Substitutions in a Minibinder for a Heavy-Metal-Associated Domain

The surface covered by the binder ran across helices and strands of a heavy-metal-associated domain-containing protein from Selenomonadaceae. It was largely nonpolar, with several charged side chains among the hydrophobic ones. The binder, a chain of 77 residues, met it with three helices.

Target sequence: MGNLQIPTNTLDLFIRSVEISSYLPGRVRLHSKKLIGNPGLEQQVQQQLGAFREIERVETNTVTGSILIHYVPGILRTNRDLRKVEEYIMTHARRR

Starting binder sequence: QSVPDRIVRLLERFFRVLKRIKSRRTRRRALNRFAGLAFITALGLRSPKGERLVNILGIVLEEIAEAPDEEDEEEDQ

In silico complex, binder last:
């Protein structure tokens, strides 16, 4: 048990705070200020994201607030709706 | 049925909200925030947690839609 118990609502608030920093097929970097200096939250992030079968590895840094997600890109392309989600983000992120 | 369809609908709503935001800085932040969550949600679709992630994505959309977007006060980052 780190400094404080982190309730489920705290994890939800963390998820609501993330921003994408970079994206490559198979590798996504996110950032959250709430992760900085928070090893209890880091542990929960690792446990929650590590439960996804499509995620190969999650690397976190509590100094910078960085979350690096390694995932299997072929899985996203096997479903037209998931590919559509990626296309929407990439296409509209380039417009103003 | 499903979580992927709900994500696409949320993206379409988000796009409409994004067009109403006048500040380019605020639009970029909103896009980065929502896009990151949408991507994580899409990765987790085959997990029992996918439903919860979609619900959180919807909450974030409402927060972005309700955030003040006028008052171009250039003094903040």
């Amino acid at each position: 048990m780190g400094n404080l118990q982190i309730p489920t609502n705290t994890l939800d608030l963390f998820i609501r705070s993330v921003e994408i920093s970079s994206y490559l097929p198979g590798r996504v970097r996110l950032h959250s200020k709430k992760l900085i200096g928070n090893p209890g939250l880091e542990q929960q992030v690792q446990q929650q994201l590590g439960a996804f079968r499509e995620i190969e590895r999650v690397e976190t840094n509590t100094v910078t607030g960085s979350i690096l997600i390694h995932y299997v890109p072929g899985i996203l392309r096997t479903n037209r709706d998931l590919r559509k989600v990626e296309e929407y983000i990439m296409t509209h992120a380039r417009r103003r | 049925q499903s979580v992927p369809d709900r994500i696409v609908r949320l993206l379409e709503r988000f796009f409409r909200v994004l067009k109403r935001i006048k500040s380019r800085r605020t639009r970029r932040r909103a896009l980065n925030r929502f896009a990151g969550l949408a991507f994580i949600t899409a990765l987790g679709l085959r997990s029992p947690k996918g439903e919860r992630l979609v619900n959180i994505l919807g909450i974030v959309l409402e927060e972005i839609a309700e955030a003040p977007d006028e008052e171009d006060e250039e003094e903040d980052q």

All structures and binding effects described here were predicted by computation, and none was measured in a laboratory. Each variant was made from the current lead, the best design up to that point, and compared with it. Substitutions always refer to the binder.

The first variant, D5E, lengthened an aspartate in helix 1 that lay near the like-charged target D81. Under this variant, the predicted interaction was essentially unaffected, and the starting design remained the lead. The variant could not be placed reliably on the target, so its contacts were uncertain.

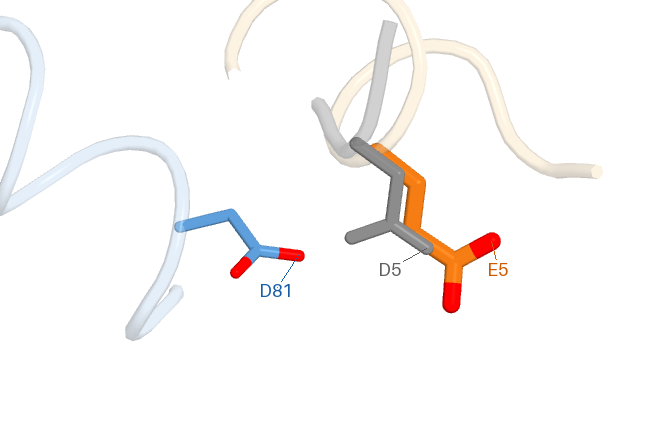
Binder substitution D5E beside target D81, with the old side chain in gray, the new one in orange and the target in blue. Here and below, any dashes link polar atoms that lie close in one sampled model; the text follows the consensus of the predictions, so the two can differ.

L37A shortened a leucine in helix 2 that rested against target I15 and V18. This amounted to a large upgrade to predicted binding, and the variant became the current lead. Alanine only grazed those residues, but binder I40 now reached target I15, and binder R33 lay against target E19, clear of the like-charged target R16. The leucine had probably been too bulky to let the helix settle.

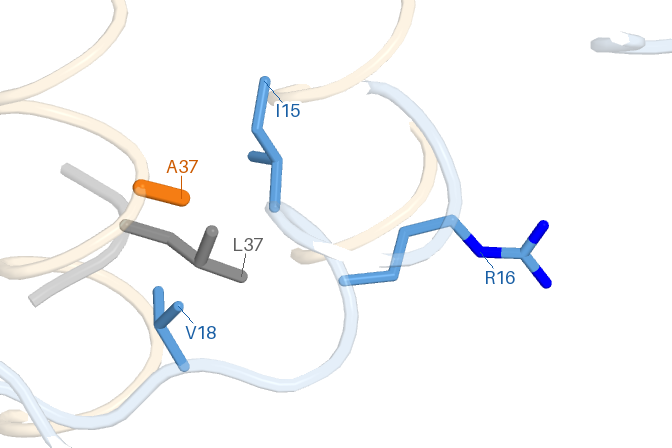
L37A with target I15, R16 and V18.

A38L and L45A were made together in helix 2, where A38 lightly touched target V85 and L45 lightly touched target L82. The pair was predicted to favor complex formation, and both were carried forward. L38 packed against target V85 and Y88, A45 sat against target L82, and binder A42 gained contact with target L76 and V85. Redistributing bulk along the helix may have improved its fit, although neither substitution could be credited alone.

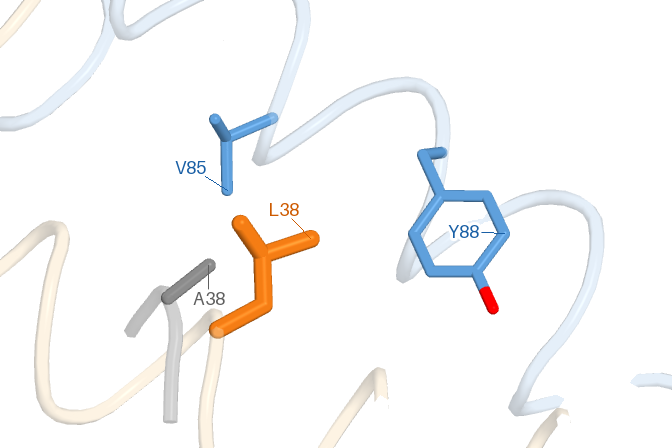
A38L with target V85 and Y88.

The next variant combined R33E and G44F in helix 2. R33 had hydrogen-bonded to the backbone of target R16 and lain against target E19, while G44 just brushed target F52. Under this variant, the modelled interaction was strongly disfavored, and the lead was unchanged. E33 placed a negative charge near target E19, and F44 pressed among target L11, Q48, L49 and F52. Repulsion, crowding or both could have been responsible.

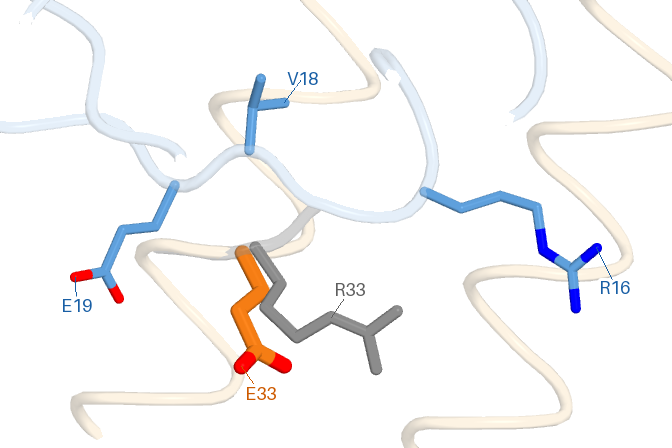
R33E with target R16, V18 and E19.

F14W enlarged a helix 1 residue in marginal contact with target Y88, and G44M added a flexible side chain beside target F52. Together they were a large downgrade to predicted binding and were set aside. No dependable model of the complex emerged, so contacts could not explain the result. Both variants that enlarged G44 fared badly, suggesting limited room there, but each carried a second substitution.

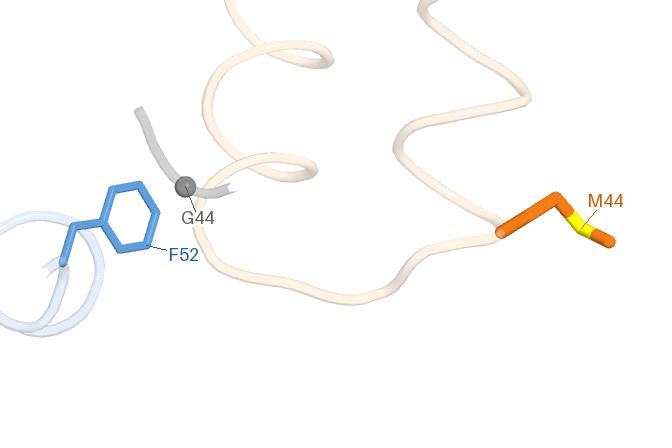
G44M near target F52, with the variant laid onto the earlier design's pose.

D5H replaced the aspartate near target D81 with a mostly uncharged histidine. In the prediction it left complex formation about the same, and it was not retained. H5 scarcely reached target D81, and binder R52 lost a hydrogen bond to target N9. Since neither glutamate nor histidine mattered much, the charge at position 5 seemed unimportant.

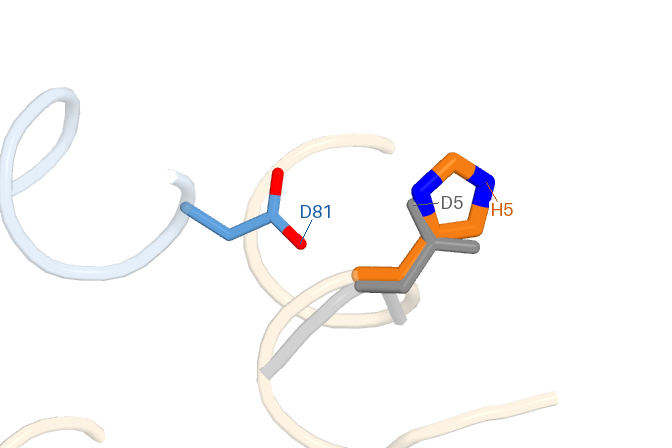
D5H with target D81.

A37L restored leucine where alanine made only glancing contact with target I15 and V18. Under this variant, the computed interaction was strongly disfavored, so alanine stayed. Leucine again pressed on target I15, and binder I40 lost its own contact with that residue. The reversal supported the inference that a small residue at position 37 allowed its neighbors to pack.

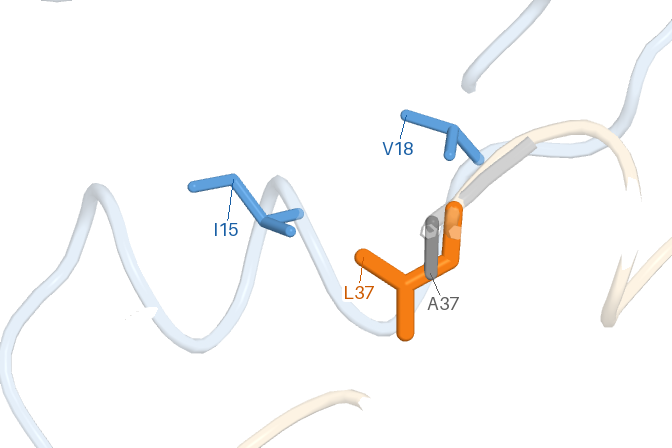
A37L with target I15 and V18.

F34L changed a helix 2 residue with no consistent target contact, while E63Q neutralized a helix 3 glutamate that formed a salt bridge with target R16. The pair represented a downgrade to predicted binding and was dropped. L34 reached target Y88, but Q63 hardly touched target R16. Loss of the charge pair was a plausible cause, although removing the aromatic ring may also have contributed.

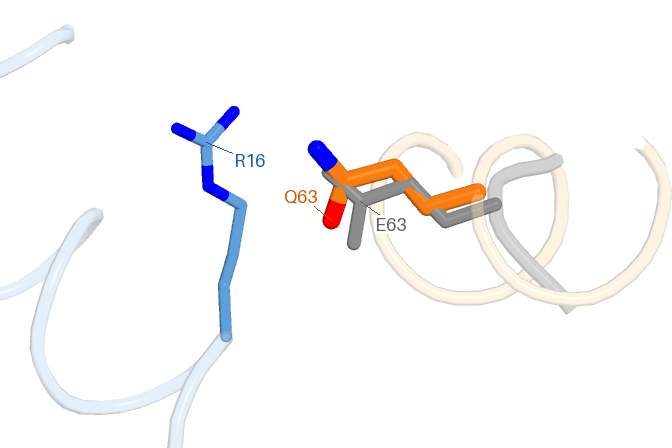
E63Q with target R16.

F15Q and A35L altered a helix 1 phenylalanine lying on target Y88 and a helix 2 alanine lying on target I20. According to the prediction, they favored complex formation, and this variant became the current lead. Q15 still met target Y88, while L35 spanned target I20, Y88, H92 and A93. Binder L38 shifted from target Y88 to I89. The new leucine probably filled space between a target strand and helix, though its effect was not separated from that of F15Q.

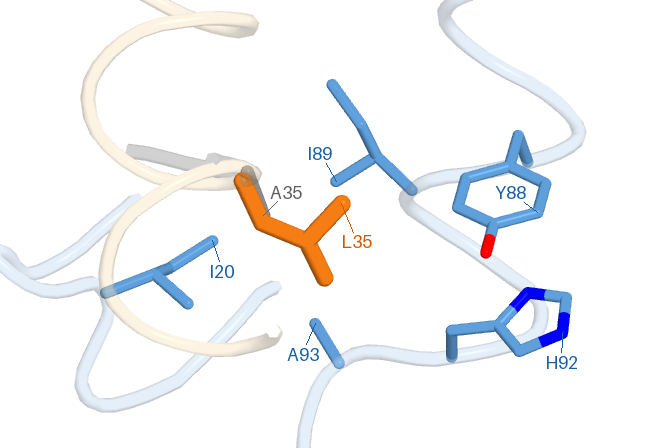
A35L with target I20, Y88, I89, H92 and A93.

I56A trimmed a helix 3 isoleucine that contacted target D12 and I15. Under this variant, the predicted interaction was little affected, and the lead kept isoleucine. Alanine retained both partners, and binder L53 gained contact with target I15, perhaps compensating for the lost bulk.

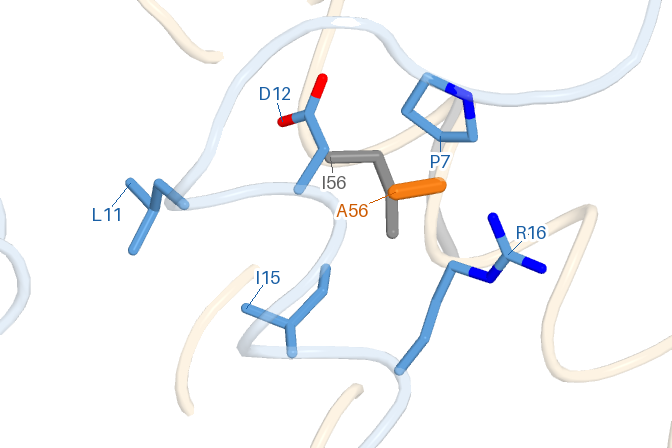
I56A with target L11, D12, I15 and R16.

G36I was paired with R46I. G36, in helix 2, lightly touched target V18, E19, I20 and L30. R46, in the following loop, hydrogen-bonded to target T78 and the backbone of target I75, and lay along target L82. The pair was a large downgrade to computed binding and was not kept. I36 packed against the glycine's neighbors, but the backbone hydrogen bond between binder N32 and target I20 disappeared, as though the helix had been pushed off the strand. I46 also lacked the arginine's hydrogen bonds, so either substitution could have done the damage.

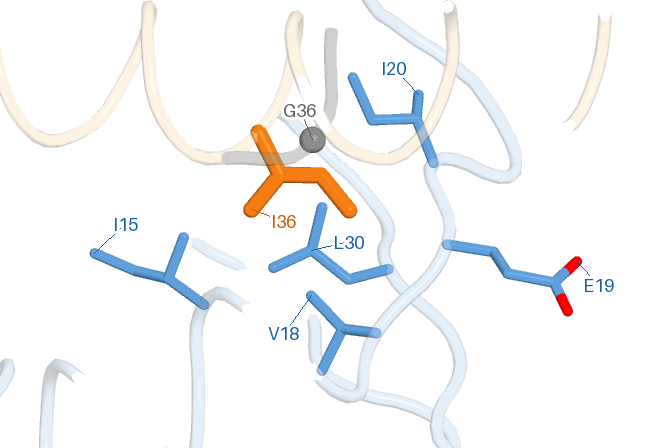
G36I with target I15, V18, E19, I20 and L30.

R28D and L43V both lay in helix 2, where R28 was near the like-charged target R94 and L43 nestled against target I55, Y71 and L76. They were predicted to leave complex formation largely unaffected, and the lead stood. D28 made no lasting target contact, while V43 met target F52, E54 and I55. This patch apparently accepted another nonpolar side chain, unless the two effects cancelled.

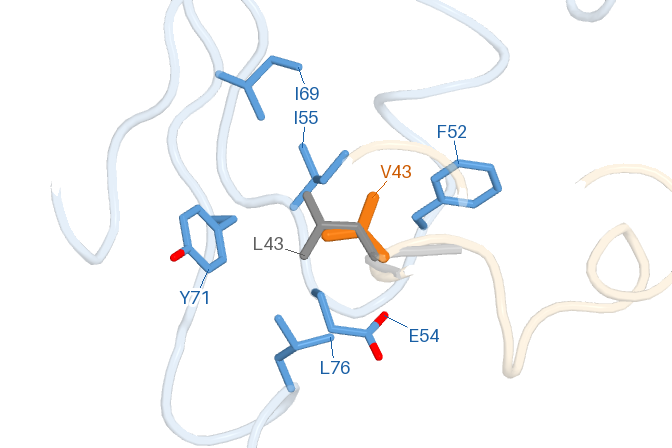
L43V with target F52, E54, I55, Y71 and L76.

Q15S shortened the helix 1 glutamine resting on target Y88. Under this variant, the modelled interaction was about the same, and glutamine stayed. Serine only skimmed target Y88, which suggested that close packing from position 15 contributed little.

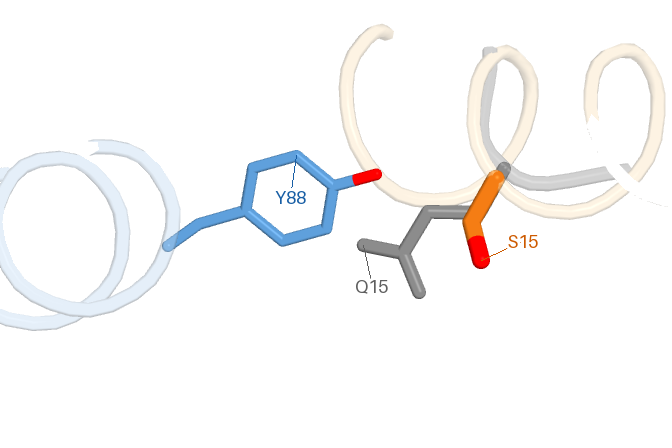
Q15S with target Y88.

G36N and R46H placed polar residues at the glycine facing target V18 through I20 and at the arginine bonded to target I75 and T78. They amounted to a large downgrade to predicted binding and were discarded. N36 hydrogen-bonded to the backbone of target V18 and I20, yet binder N32 again lost its backbone bond to target I20. H46 kept contact with target L82 without the arginine's hydrogen bonds. Polar and nonpolar side chains thus seemed to obstruct position 36 alike, although both variants had also lost R46.

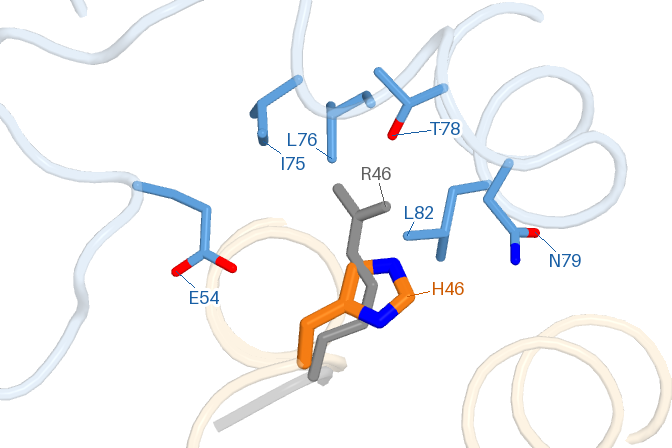
R46H with target I75, L76, T78, N79 and L82.

P4I replaced a helix 1 proline lying against target N79 and L82, and I59M replaced a helix 3 isoleucine lying against target R16. The pair was predicted to disfavor complex formation strongly and was not adopted. I4 met target N79 and D81 but not L82, and M59 barely reached target R16. Binder A42 and A45 lost their packing, and binder R46 lost its bond to target I75. The disturbance seemed to have spread to the end of helix 2, though its source was unresolved.

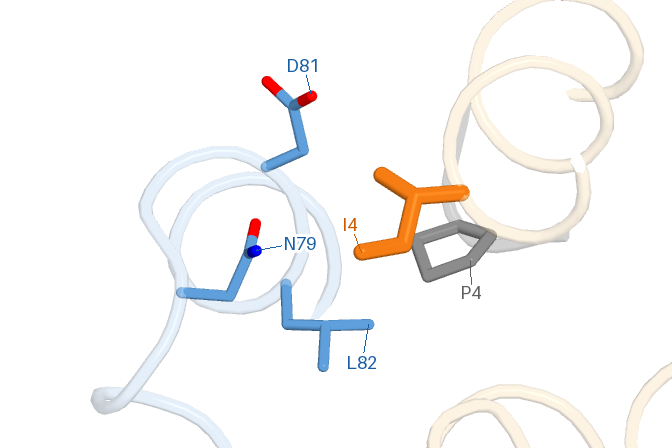
P4I with target N79, D81 and L82.

R28K and L38K introduced lysines into helix 2, replacing the arginine near target R94 and the leucine against target V85 and I89. Under this variant, the predicted interaction was strongly disfavored, and the lead was retained. The modelled arrangement was too uncertain to assign contacts. Because R28K conserved charge, the likelier cause was the cost of placing a charged group at the nonpolar site of L38.

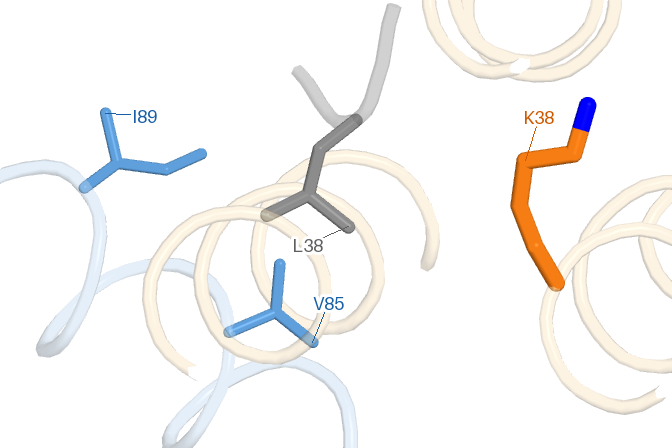
L38K near target V85 and I89, with the variant laid onto the earlier design's pose.

I56V removed one carbon from the helix 3 side chain touching target D12 and I15. It was a neutral substitution for predicted binding and was not carried forward. Valine kept both partners and also reached target R16. As with alanine, the result suggested that this position did not need the full bulk of isoleucine.

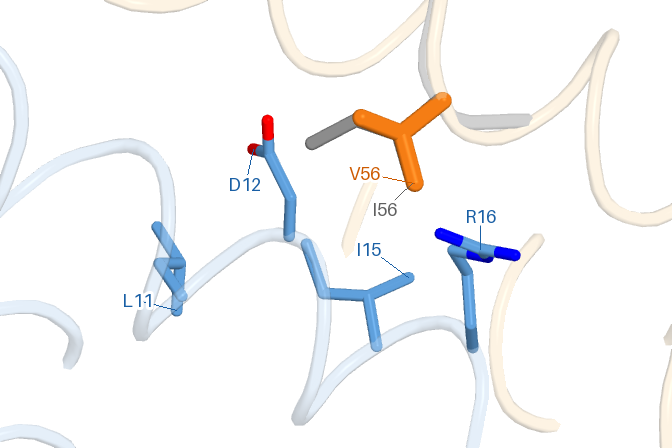
I56V with target L11, D12, I15 and R16.

R28S removed the positive charge in helix 2 near target R94. In the computation it left complex formation essentially unaffected, and the lead was unchanged. Serine had no persistent target contact. The apparent repulsion had probably been weak, as is common between flexible side chains exposed to water.

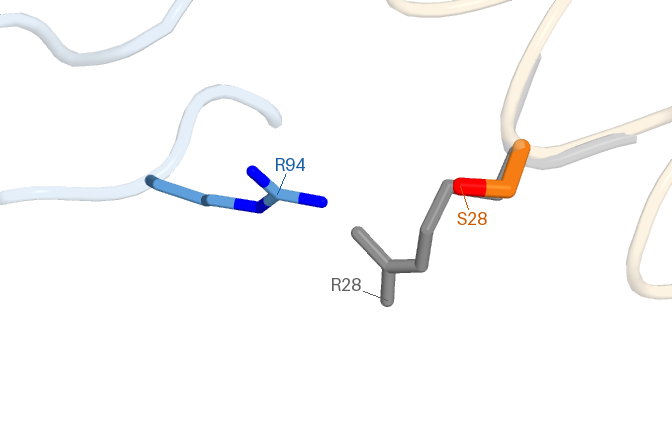
R28S with target R94.

The best design overall was therefore the lead established by F15Q and A35L, which also carried L37A, A38L and L45A. Its predicted binding was far better than that of the starting design, and its interface was modelled with confidence.

Final binder sequence: QSVPDRIVRLLERFQRVLKRIKSRRTRRRALNRFLGALFITALGARSPKGERLVNILGIVLEEIAEAPDEEDEEEDQ

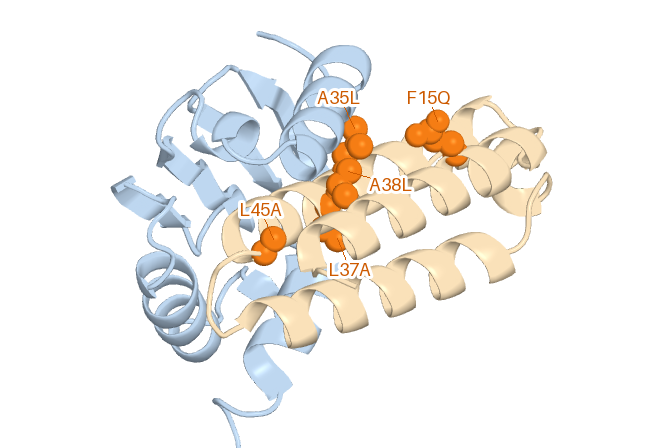
The whole final complex, with the target in pale blue, the binder in pale orange and the side chains that differ from the start as orange spheres.

Against this target, the predictions favored a closely seated helix 2 with large and small side chains in particular places. Binder L35 and L38 supplied nonpolar bulk toward target I20 and the target helix bearing V85, Y88, I89 and H92, while binder F39, I40 and L43 covered the adjoining hydrophobic surface. Alanine over leucine at position 37 was the clearest preference, having been isolated in both directions. The case for leucine at 35 and 38, glycine at 36 and 44, and alanine at 45 rested on paired substitutions.

Around this core, the predictions favored keeping the backbone bond from binder N32 to target I20, the hydrogen bonds from binder R46 to target I75 and T78, and the salt bridge from binder E63 to target R16. Binder positions 5, 15, 28 and 56 tolerated the single substitutions tried. The changes to avoid were bulk at 37 and, with the uncertainty of paired substitutions, side chains at 36 or 44, a charge at 38, an acid at 33, and the joint replacement of P4 and I59. Added packing generally accompanied better predicted binding only where the surrounding interface could stay seated.